# Side-chain changes in a minibinder against a toxin deaminase

The target was the nucleic acid/nucleotide deaminase of a polymorphic toxin system from Actinomycetes.

Target sequence: MTTRSTLAPHVIPWAGEVVLPERTILTPAGVFYADPRVDRGSRDDDQVLWLVCGGQQTGRRVFQVMHPARQREAMRALRCVTCNEPGARNADGMLWLLPLLAEGTGWEGVQTTVPPSCEPCADRVAERCPWMRDGYVRLRVRVAEQIGVRGTLYPRPGQPDPVRSDVLVRYDSPDARYVVARYAVRELSEATVEAIVTNPAGTACPYADAALMKGISS

Starting binder sequence: MLKEFVEFLKEFFKKKTLTKKDIDEYAEKVEEFEDEFGELLEIPDLSPNETLIIFKDKNGEEIKVIVKF

All structures and binding effects described here were computed, not measured.

## L40→I

The binder was altered by L40→I, and its predicted grip stayed about the same. In the binder's first strand, both leucine and isoleucine made a backbone hydrogen bond to target R23. Such a bond uses main-chain atoms, which may explain the tolerance. The starting design remained the baseline.

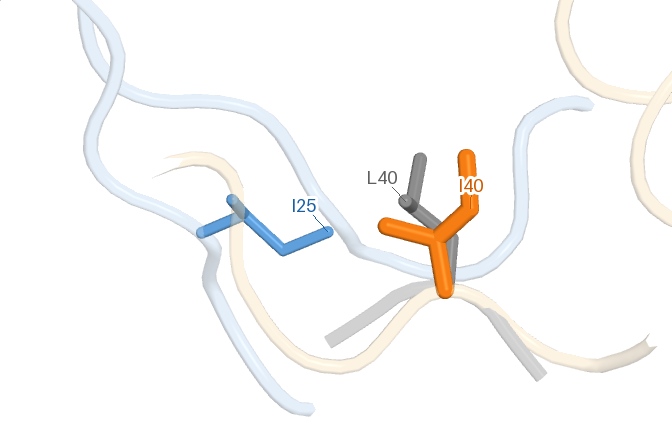
L40→I beside target I25, with the old side chain in gray, the new one in orange and the target in blue. Here and below, any dashes link polar atoms that lie close in one sampled model; the discussion ignores those that don't recur across predictions.

## F12→V

The F12→V change seemed to hurt predicted binding and was dropped. F12, in the binder's first helix, had rested against target A29 and F32. The variant could not be placed reliably, but valine was probably too short to cover this nonpolar patch.

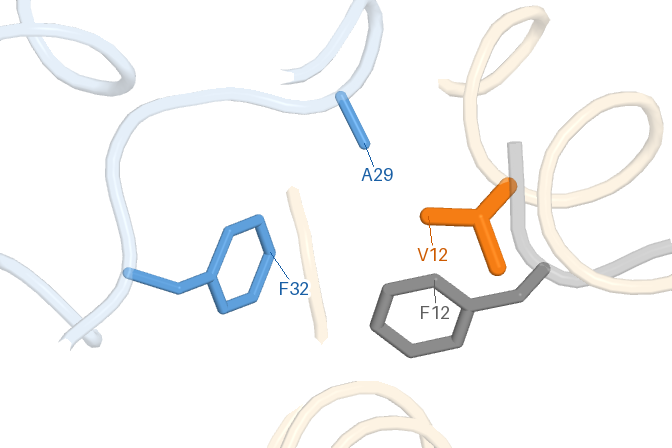
F12→V with target A29 and F32.

## K20→H

The expectation from modelling was that K20→H greatly weakened binding, so lysine stayed. K20, in the binder's second helix, had only grazed target Q47, and the variant had no dependable bound structure. So faint a contact did not explain so large a loss.

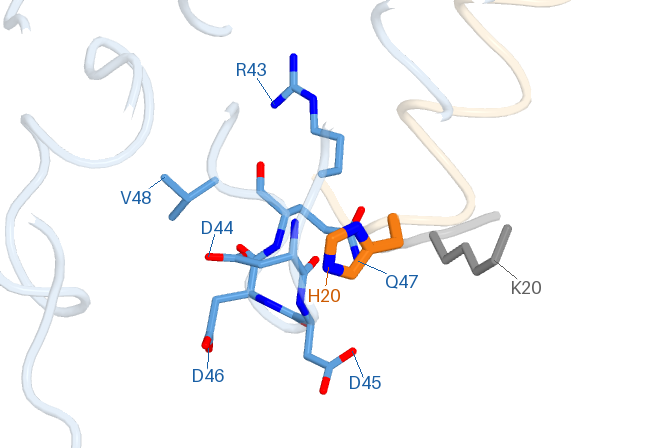
K20→H, with the variant laid onto the baseline's pose, near target R43, D44, D45, D46, Q47 and V48.

## D24→E

With D24→E, the binder's modelled hold loosened, and the baseline stood. In the binder's second helix, D24 had lain against target R40 and formed a salt bridge with it. Glutamate preserved the charge, so its extra length may have been the difficulty, although the variant's placement was too uncertain to tell.

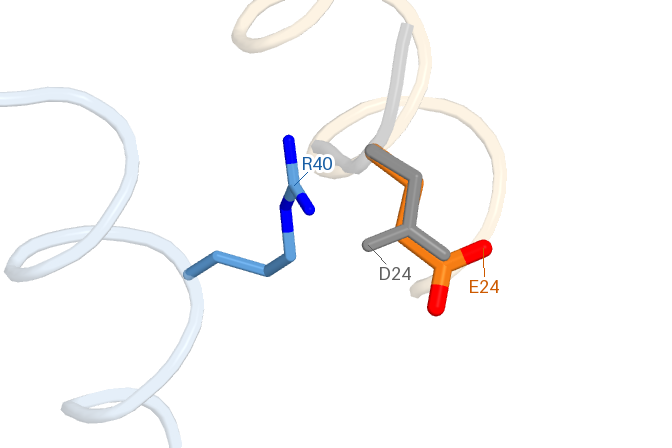
D24→E with target R40.

## F12→K

The F12→K change appeared to do great harm to predicted binding and was discarded. No trustworthy arrangement of the complex emerged. Lysine would have brought a charge to where phenylalanine met target A29 and F32, and burying it without a partner was probably costly.

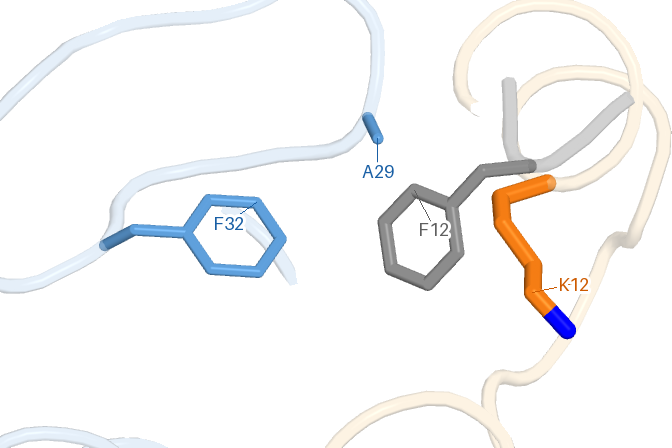
F12→K with target A29 and F32.

## D45→T

The prediction for D45→T was stronger binding, and the variant became the baseline. In a binder loop, aspartate had merely brushed target P28, whereas threonine settled against target P157. Nearby, binder I43 gained contact with target I25. Being uncharged and bearing a methyl group, threonine plausibly suited these proline rings better than a carboxylate, which prefers water.

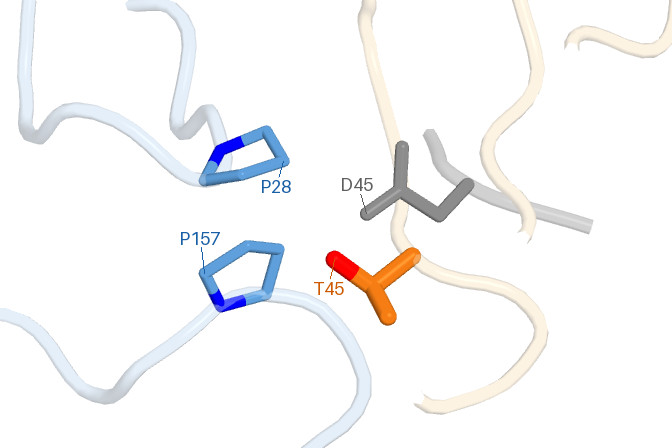
Binder D45→T with target P28 and P157.

## F12→W

The new baseline was altered by F12→W, and its computed grip became far looser. The variant's position on the target was unresolved. Tryptophan is aromatic like phenylalanine, but its double ring may have been too bulky for the space beside target A29 and F32. Phenylalanine was retained.

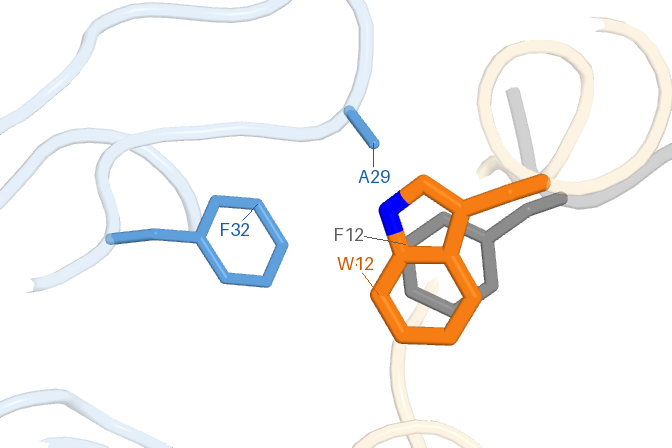
F12→W with target A29 and F32.

## F13→V

The F13→V change seemed to hurt badly in the predictions and was not kept. From the binder's first helix, F13 had spanned target T27, P28 and A29. The variant gave no reliable complex, but small valine probably fell short of this stretch.

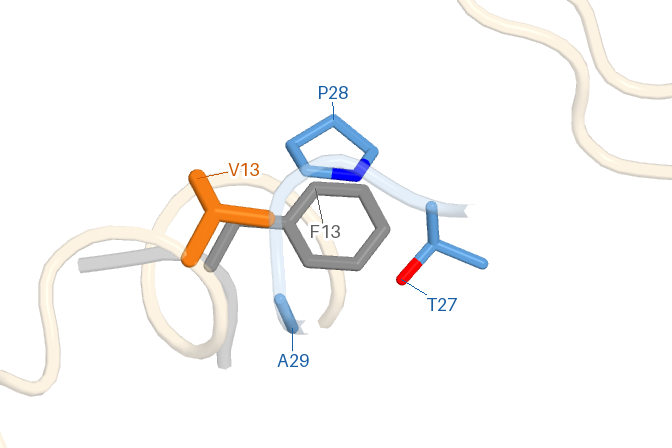
F13→V with target T27, P28 and A29.

## K16→Y

Binding was expected to be much weaker after K16→Y, so the baseline held. In the starting design, this binder loop residue had made a backbone hydrogen bond to target R177. Tyrosine could in principle do the same, and with no clear placement for the variant, the contacts left the loss unexplained.

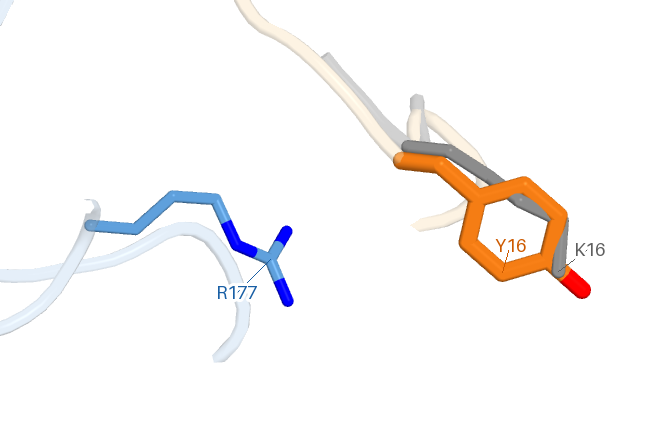
K16→Y with target R177.

## A27→L

When the binder was altered by A27→L, its predicted grip tightened greatly. Alanine, in the binder's second helix, had touched P36 and R40 on a target helix. Leucine kept both and also reached target D39, suggesting that it filled space alanine had left empty. Even charged residues have carbon-rich stems on which a nonpolar side chain can rest.

Contacts shifted elsewhere too. Binder L18 met target A29, binder K20 settled on target Q47, and the starting design's salt bridge from binder E31 to target R40 reappeared. Binder F13 lost target A29, and binder D24 lost its salt bridge to target R40. The variant, carrying T45 and L27, became the baseline.

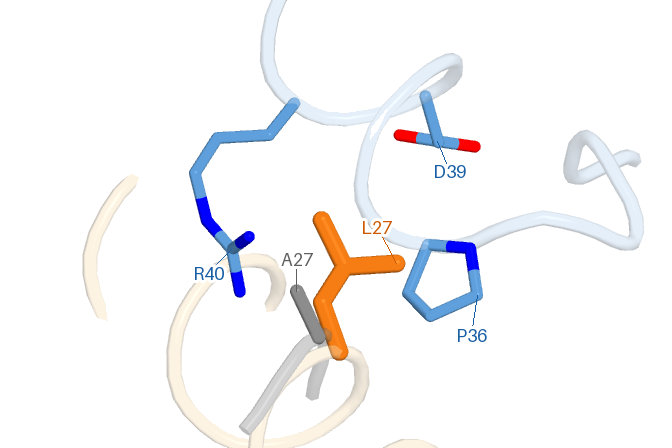
A27→L with target P36, D39 and R40.

## F12→L

The F12→L change seemed to do little to computed binding and was not adopted. Leucine held target A29 but not F32. Meanwhile, binder F13 regained target A29, and binder L18 parted from target R177. Set beside valine, lysine and tryptophan, this result suggested that position 12 needed a fairly large, but not oversized, hydrophobic group, though those variants had been made on earlier baselines.

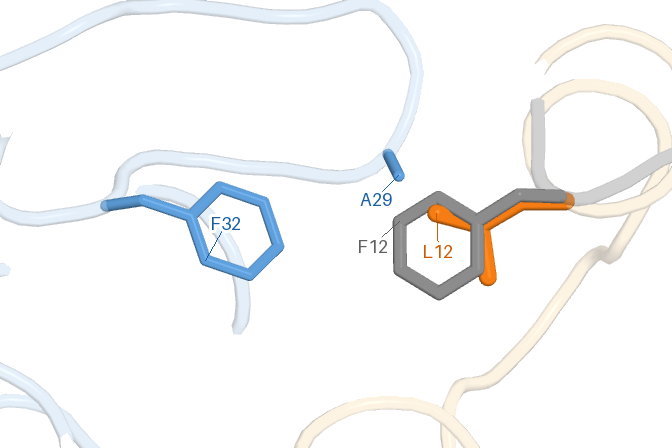
F12→L with target A29 and F32.

## L18→V

The estimate for L18→V was roughly unchanged binding, and leucine stayed. In this binder loop, valine lay against target A29 and R177 as leucine had, so the smaller side chain apparently sufficed. Binder K15 lost its backbone hydrogen bond to target R177 without an evident net cost.

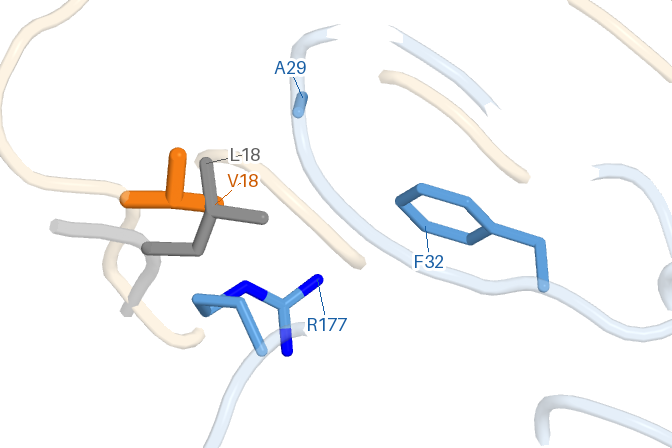
L18→V with target A29, F32 and R177.

## E28→D

Altering the binder by E28→D tightened its modelled hold, and the change was carried forward. In the binder's second helix, glutamate had scarcely met target R40, while aspartate formed a salt bridge with it. The shorter side chain probably positioned the same charge more favorably. Elsewhere, binder F13 recovered target A29 and binder T51 gained target P28, while binder T45 lost a contact with target G158.

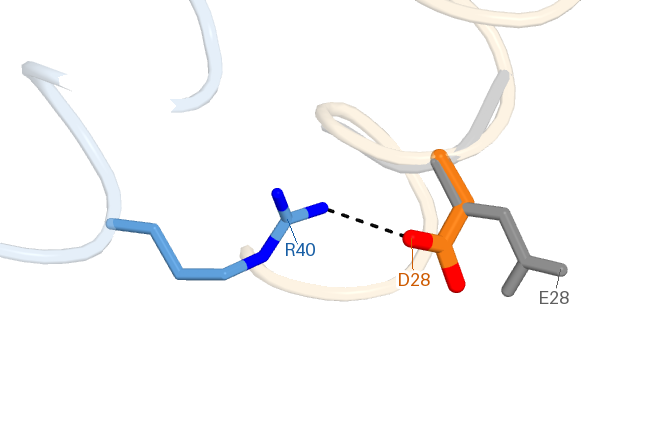
E28→D with target R40.

## E11→K

The E11→K change appeared to hurt predicted affinity and was set aside. Neither residue at this position in the binder's first helix made lasting contact with the target. Nevertheless, binder I23 lost target F32, and binder T51 lost target P28. The charge reversal may have acted indirectly, but the contacts did not show how.

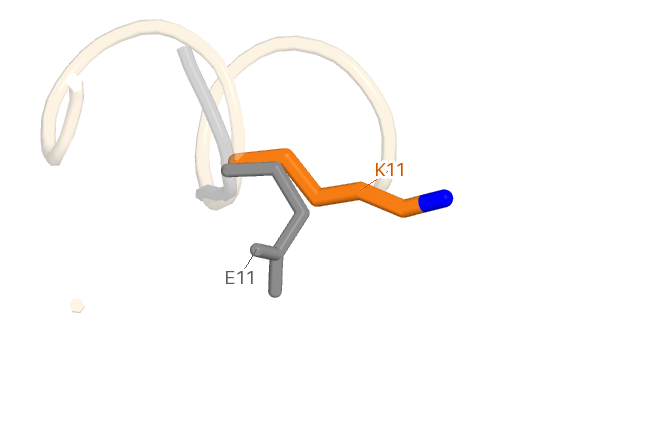
E11→K, with no target residue close enough to be drawn.

## V30→T

The forecast for V30→T was weaker binding, so valine was kept. From the binder's second helix, it had pressed on target P36, which threonine only skimmed. The two side chains have similar shapes, so replacing a methyl with a hydroxyl probably made a poorer match to the nonpolar ring. Binder T45 regained target G158, but binder F13, I23 and T51 lost target A29, F32 and P28, respectively.

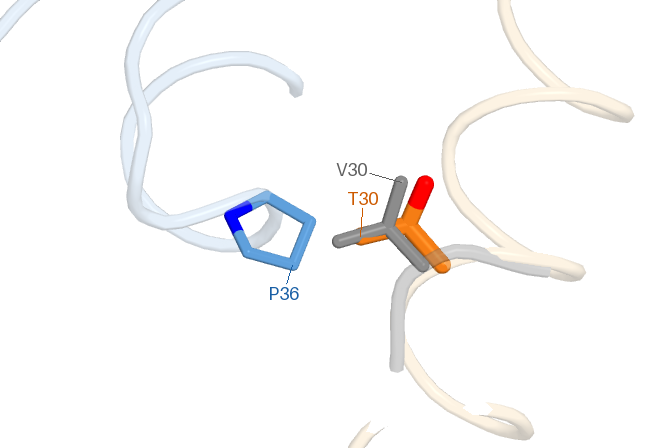
V30→T with target P36.

## F13→I

The binder was altered by F13→I, and its predicted grip remained much as it was. Isoleucine kept target P28 but not T27 or A29, and binder T51 and F69 both lost target P28. The contacts did not explain why this cost so little. Isoleucine's extra carbon may have supplied reach that valine lacked, or the later baseline may have been more forgiving. The change was not carried forward.

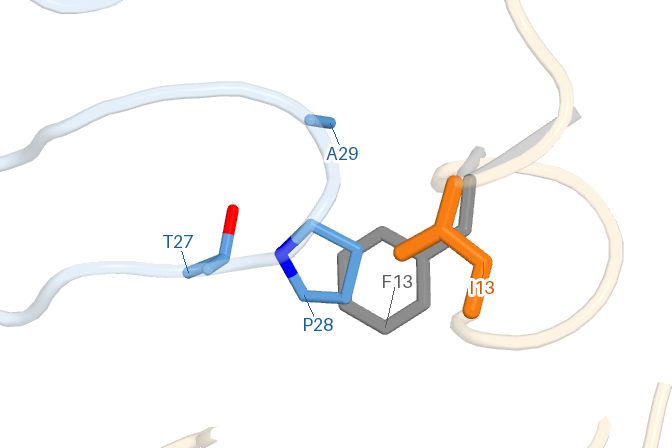
F13→I with target T27, P28 and A29.

## The final design and what the target favored

The best design combined D45→T, A27→L and E28→D, and was predicted to bind far better than the starting one.

Final binder sequence: MLKEFVEFLKEFFKKKTLTKKDIDEYLDKVEEFEDEFGELLEIPTLSPNETLIIFKDKNGEEIKVIVKF

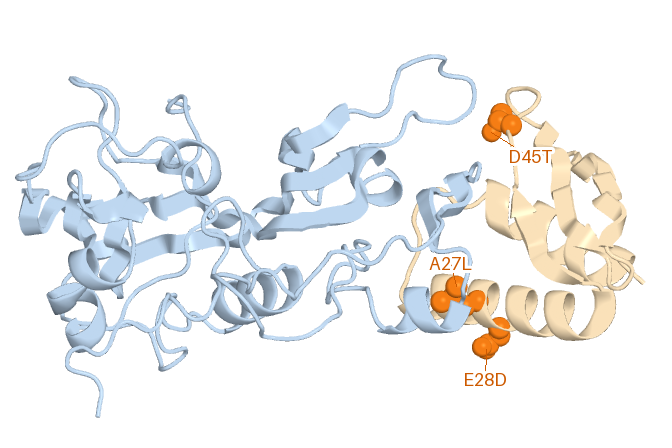
The whole final complex, with the target in pale blue, the binder in pale orange and the side chains changed from the start as orange spheres.

Against the target helix bearing P36 and R40, the predictions favored nonpolar packing bordered by acidic groups. Binder L27, which brought the largest gain, and V30 covered target P36, while binder D28 and E31 paired with target R40. Along target T27 to F32, they favored sizeable hydrophobic side chains at binder positions 12 and 13: phenylalanine at both, with leucine tolerated at 12 and isoleucine at 13. Binder L18, I23 and Y26 extended this packing, and position 18 also accepted valine.

Beside target P157, threonine was preferred to aspartate at binder position 45. Backbone hydrogen bonds joined binder L40 and L41 to target R23, which also paired with binder E39, and joined binder K15 to target R177.

The predictions argued against valine at binder positions 12 or 13, lysine or tryptophan at 12, polar threonine at 30, and the longer acid at 24 or 28. They also disfavored E11→K, K16→Y and K20→H, so a side chain with little visible contact was not necessarily free to change.